Scientist: Which surface of the target, a trypanosomatid acylphosphatase, does this nanobody cover?

The target is: MSVVSPENTTLKLRHIFVTGKVQGVFFRKYTQKTAREYGVTGWVRNTTDGRVEMVAEGTIEQIGFLERWCHSGSPRSSVTAVVADDIPQEEDRHVRRFTSFEIVS

The starting binder is: DVQLQASGGGSVQAGGSLRLSCVASQNISDLESMGWYRQVPGSQRERVALIVADIIWYAGSVEGRFTISRDNAKNSIYLQMNNLKPEDSAVYYCRAKDGREYWGQGTQVTVSS

The two are predicted to dock like this:
């Protein structure tokens, strides 16, 4: 019988903005690849003011891998800031809102 | 800096409805979040409803009665408040976040029994 800790399966939503030289450098494509590798669902887009914005859904550990990656970014990018906040939600969620990680507009 | 103009408050009997509006001075699709807070004298402002990206959140006390919506073309958010109760009486504030918090001027909602 396997025992899964509630923390291990509890899903969070994180709202993340990345600032720097982050548009026109394939940032979103690398974000999508990285998110899918870590099991993070959600989306990523460019903002009109030059940032990259994403919503990341996953466990604390899964989102943590993506968030740490955001500080390095894509090969041609130059990240100067990563700002992330929890999105409020029900007490404990175990069912995903997003089925994949997509680039959106 | 983001400037916010809230309107639509007023007096209404319990069970009634009001619709609040908030117009932002810039493109709301680039803001981190927008939402509505409320405050009664002597208390802290409390969150009522938020839009964070494509996620909507409501306080438990208003869920099912209040609906937040967004119109990007008008740089506006709205709060439709149905089945109002006396405990919903408060000053309602529109709030935006984009690195910093920005607050509109309050609009009074008064619900009489």
């Amino acid at each position: 019988m396997s025992v899964v800790s509630p923390e291990n399966t509890t899903l969070k939503l994180r709202h993340i903005f990345v600032t720097g030289k982050v548009q026109g450098v394939f940032f979103r494509k690398y974000t999508q690849k990285t998110a899918r590798e870590y099991g993070v669902t959600g989306w990523v887009r460019n903002t009109t003011d030059g940032r990259v914005e994403m919503v990341a859904e996953g466990t604390i550990e899964q989102i943590g891998f993506l968030e740490r990656w955001c500080h390095s970014g894509s090969p041609r990018s130059s990240v100067t800031a990563v700002v992330a906040d929890d999105i409020p939600q029900e007490e404990d969620r175990h069912v995903r809102r997003f089925t994949s990680f997509e680039i959106v507009s | 800096d983001v400037q916010l103009q809230a309107s639509g408050g007023g007096s209404v009997q319990a069970g009634g409805s009001l619709r609040l509006s908030c117009v932002a001075s810039q493109n709301i699709s680039d803001l981190e979040s927008m939402g509505w807070y409320r405050q009664v004298p002597g208390s802290q402002r409390e969150r009522v409803a938020l839009i964070v990206a494509d996620i909507i959140w409501y306080a438990g006390s208003v869920e099912g009665r209040f609906t937040i919506s967004r119109d990007n073309a008008k740089n506006s958010i709205y709060l439709q408040m149905n089945n109002l109760k006396p405990e919903d009486s408060a000053v309602y504030y529109c709030r935006a976040k984009d690195g910093r918090e920005y607050w509109g001027q309050g609009t009074q909602v008064t619900v009489s029994s």

Colleague: It covers several strands and their neighbouring loops, a mix of hydrophobic and charged side chains. All structures and outcomes here are computed, not measured. Numbering runs sequentially along each chain, without an antibody scheme, and each design is compared with the parent, the best so far.

Scientist: Does the binder hold more tightly with E to F at position 32 and D to Q at position 54?

Colleague: No, predicted binding is weaker. In the parent, E32 in CDR1 lies against target F17 and has a backbone hydrogen bond with target H15, while D54 in CDR2 hydrogen-bonds to target W43. The variant cannot be placed reliably, and neither mutation can be blamed alone.

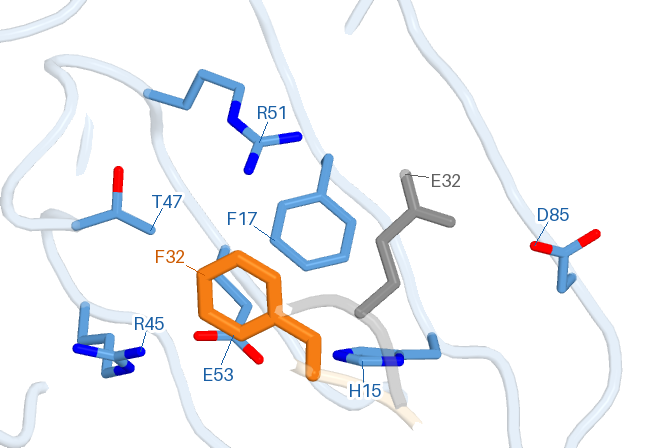
E to F at position 32, with the old side chain gray, the new one orange, and target residues including H15, F17 and R51 blue. In every panel, a dashed line is a polar contact in that particular model; the discussion ignores those that don't recur across predictions.

Scientist: Is D to G at position 30, with E to I at position 32, harmful or helpful?

Colleague: Harmful, the predictions say. Binder D30 makes a salt bridge with target R45 and hydrogen-bonds to target T48. Removing both CDR1 acids may suit this arginine-bearing patch poorly, but no dependable pose confirms that.

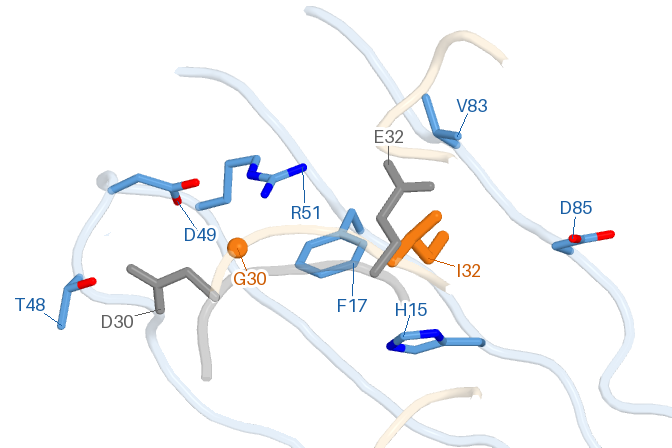
D to G at position 30 and E to I at position 32, near target F17, T48 and R51.

Scientist: Would G to F at position 99 be preferred over the parent?

Colleague: No, the parent is predicted to bind better. Its G99, in CDR3, has no lasting target contact, and the variant's placement is uncertain, so contacts don't explain this.

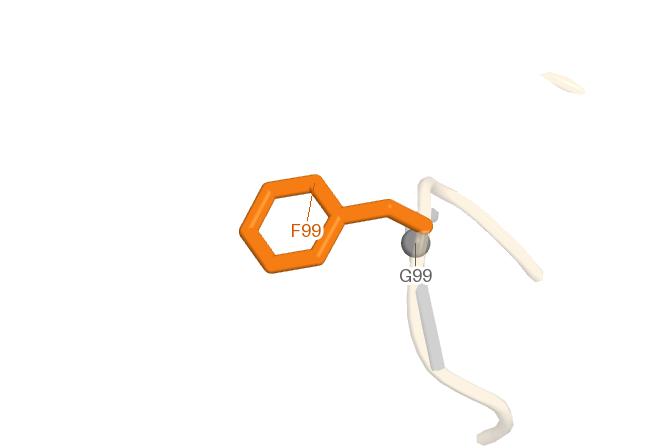
G to F at position 99, laid onto the parent's pose, with no target residue close enough to draw.

Scientist: Does binding survive I to E at position 55 intact?

Colleague: No, modelled binding weakens greatly. Binder I55, in CDR2, nestles among target L13, I87, R97 and F98. The variant finds no convincing pose, probably because burying a charge among these mostly nonpolar groups is costly.

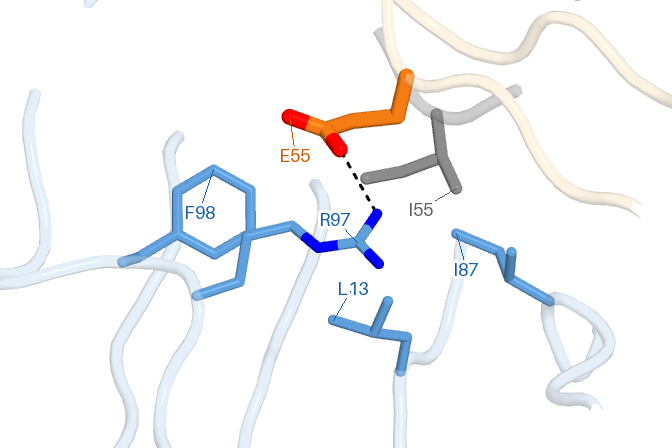
I to E at position 55, beside target L13, I87, R97 and F98.

Scientist: What is predicted for D to Y at position 98?

Colleague: Improvement. This CDR3 residue trades a salt bridge with target R51 for a hydrogen bond to target D49. Binder E32 now pairs with R51 instead, and binder N27 gains a hydrogen bond to target T48. The arginine thus keeps a partner, which may be why the trade pays. This becomes the parent.

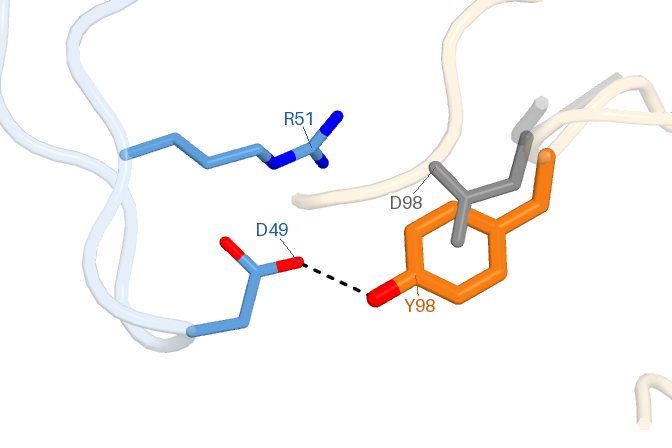
D to Y at position 98, beside target D49 and R51.

Scientist: Against that parent, does I to Q at position 55 improve binding?

Colleague: No, predicted binding declines sharply. Isoleucine rests on target I87 and R97 here, and with glutamine no reliable pose emerges. Even an uncharged polar group seems unwelcome.

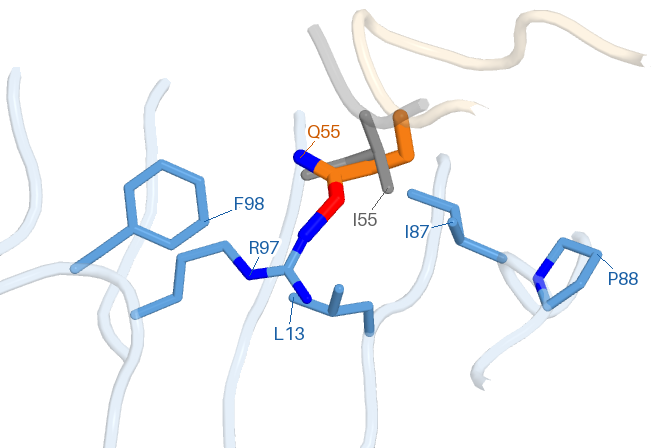
I to Q at position 55, near target L13, I87, R97 and F98.

Scientist: Does E to V at position 32 make binding tighter?

Colleague: No, it is computed to be far weaker, and the pose is uncertain. Valine cannot make glutamate's salt bridge with target R51, which probably matters with the binder's acid at 98 already gone.

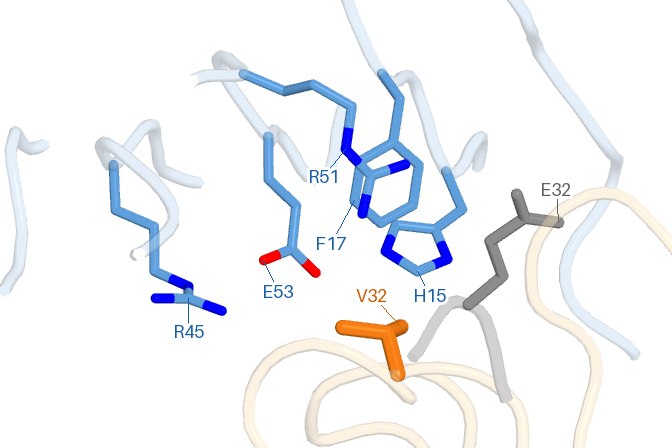
E to V at position 32, laid onto the parent's pose near target H15, F17 and R51.

Scientist: Does Y to F at position 98 help or harm?

Colleague: Neither, by the predictions. Without the hydroxyl, the hydrogen bond to target D49 goes, and the ring only grazes D49 and R51. CDR1 also loses hydrogen bonds to target R45 and T48, while binder L50 gains contact with target P88, perhaps compensating. The parent keeps tyrosine.

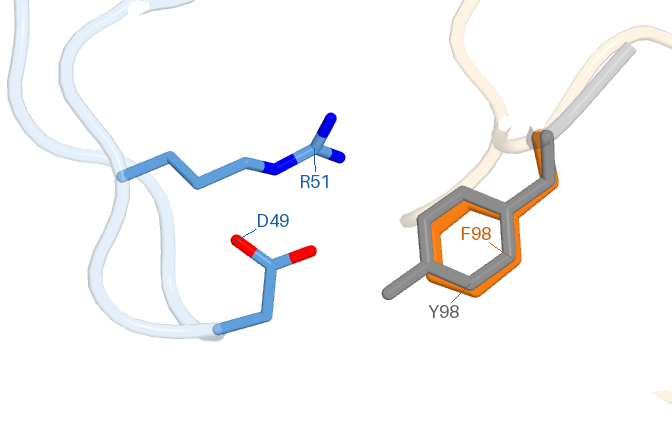
Y to F at position 98, beside target D49 and R51.

Scientist: Would E to D at position 32 be preferred?

Colleague: Yes, it is predicted to bind better. The shorter acid keeps its contact with target F17 and its salt bridge with R51. It loses the backbone hydrogen bond with target H15 but no longer sits near target D85, plausibly easing repulsion. CDR1 gives up hydrogen bonds to target R45 and T48, while binder R47 and L50 settle against target P88. D32 is carried forward.

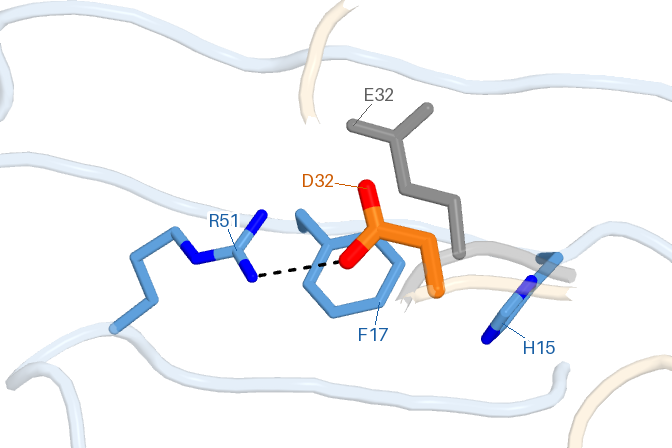
E to D at position 32, beside target H15, F17 and R51.

Scientist: Does binding stay intact with I to V at position 55?

Colleague: No, it is expected to weaken. Valine touches target L13, I87 and R97 just as isoleucine does, but with one carbon fewer it probably fills the space less well.

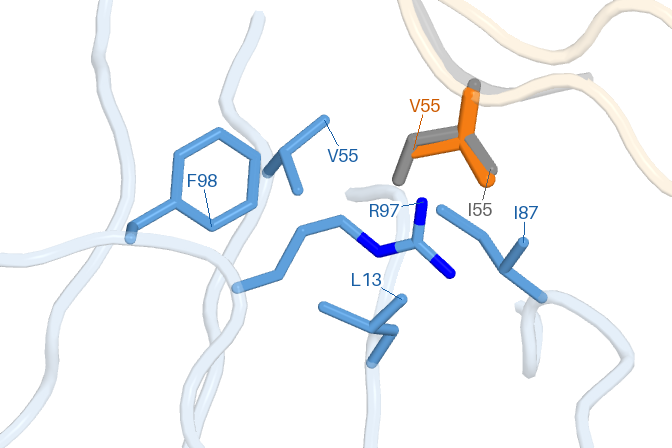
I to V at position 55, near target L13, I87 and R97.

Scientist: What verdict describes the prediction for I to V at position 55 plus Y to F at position 98?

Colleague: Decline. Valine keeps the same neighbours, and binder F98 leans on target D49 without hydrogen-bonding. The separate mutations point to valine as the likelier cause, though the phenylalanine result comes from an earlier parent.

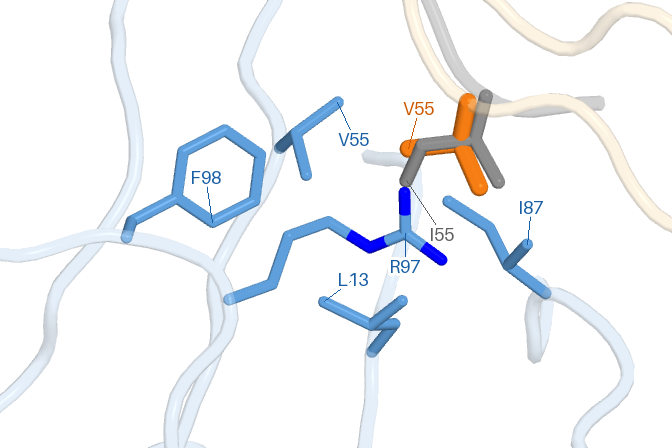
I to V at position 55 in the paired design, near target L13, I87 and R97.

Scientist: Is binding improved by I to A at position 55?

Colleague: No, modelled binding falls steeply, leaving no trustworthy pose. A lone methyl presumably cannot span target L13, I87 and R97 as isoleucine does, which fits valine's milder loss.

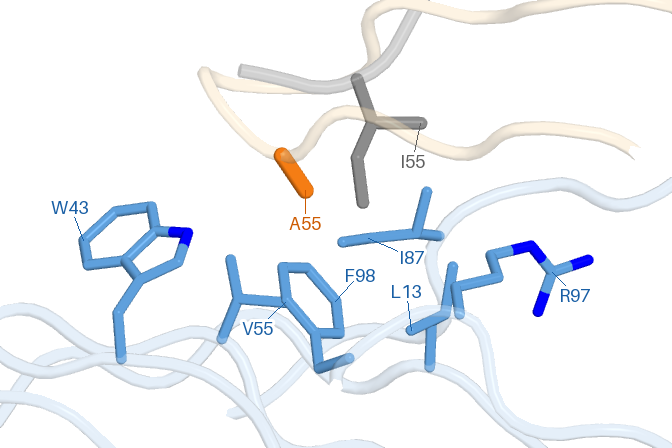
I to A at position 55, near target L13, W43, I87 and R97.

Scientist: Does I to V at position 28 tighten binding?

Colleague: No, predicted binding is essentially unchanged. Neither side chain at this CDR1 position steadily touches the target, although binder D30 loses a hydrogen bond to target T48. Isoleucine stays.

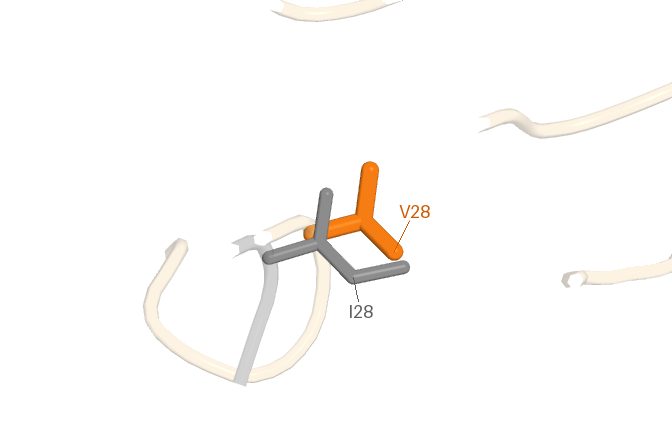
I to V at position 28, with no target residue close enough to draw.

Scientist: Is D to E at position 32, with L to F at position 50, helpful or harmful?

Colleague: Very harmful, according to the predictions. CDR1 regains its earlier hydrogen bonds, but glutamate is again near target D85. Binder F50 touches target P88 as leucine does, while binder R47 loses that contact. The earlier comparison at 32 suggests glutamate contributes, but phenylalanine's share is unknown.

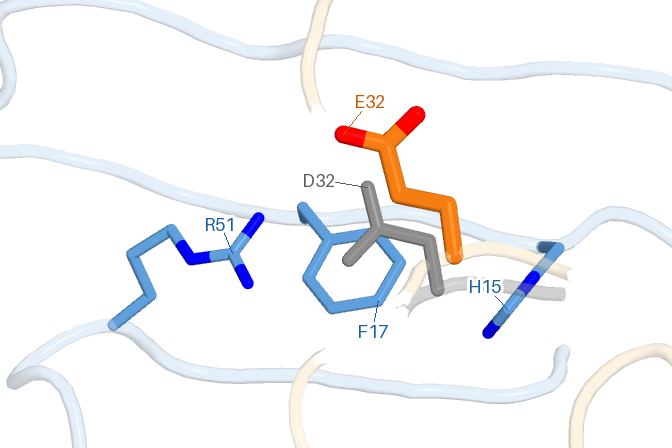
D to E at position 32, beside target H15, F17 and R51.

Scientist: Would A to S at position 53 be preferred?

Colleague: No, the parent is expected to bind better. Its A53, in CDR2, fits against target H15 and W43, whereas serine touches only W43. Binder D54 loses packing against W43 and D30 its hydrogen bond to target T48, though binder I55 reaches target V55. A hydroxyl may sit poorly beside these rings.

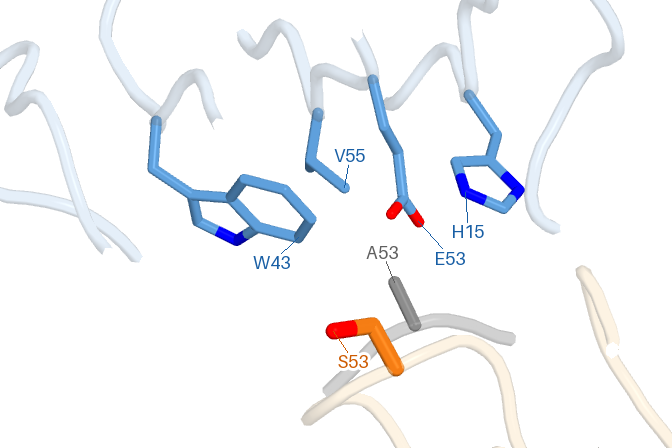
A to S at position 53, beside target H15, W43, E53 and V55.

Scientist: Does binding survive Y to V at position 58 with G to F at position 99?

Colleague: Yes, and it is predicted to improve, so both are kept. Binder Y58 only brushes target E90, and valine makes no steady contact. F99, unlike glycine, lies against target R51, and aromatic rings often pair well with arginine. Yet that mutation alone hurts the starting design, so the gain may depend on the changes at 32 and 98, or come from V58.

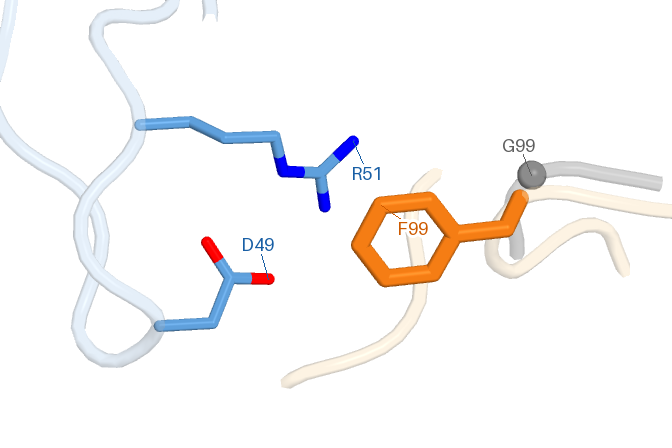
G to F at position 99, beside target D49 and R51.

Scientist: Which design is best overall?

Colleague: That one, carrying D32, V58, Y98 and F99. It is predicted to bind far better than the start, with a confidently modelled interface.

Its sequence is: DVQLQASGGGSVQAGGSLRLSCVASQNISDLDSMGWYRQVPGSQRERVALIVADIIWVAGSVEGRFTISRDNAKNSIYLQMNNLKPEDSAVYYCRAKYFREYWGQGTQVTVSS

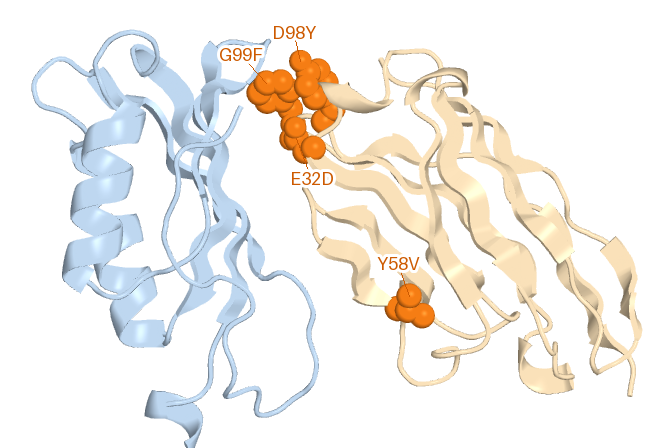
The whole final complex, with the target pale blue, the binder pale orange, and side chains that differ from the start as orange spheres.

Scientist: So what does this target want from a binder?

Colleague: The predictions favor a nonpolar CDR2 centre, with isoleucine at 55 against target L13, I87, R97 and F98, and alanine at 53 against target H15 and W43. Around target R51, they favor a short acid at 32 and aromatic residues in CDR3, with tyrosine at 98 reaching target D49 and phenylalanine at 99 supported only alongside the other mutations. Binder D30, D54 and K97 add polar contacts with target T48, W43 and D85, though none is tested alone.

They disfavor smaller, polar or charged side chains at 55, serine at 53, and hydrophobic ones at 32. Close packing and well-placed charges appear to count for more here than extra hydrogen bonds.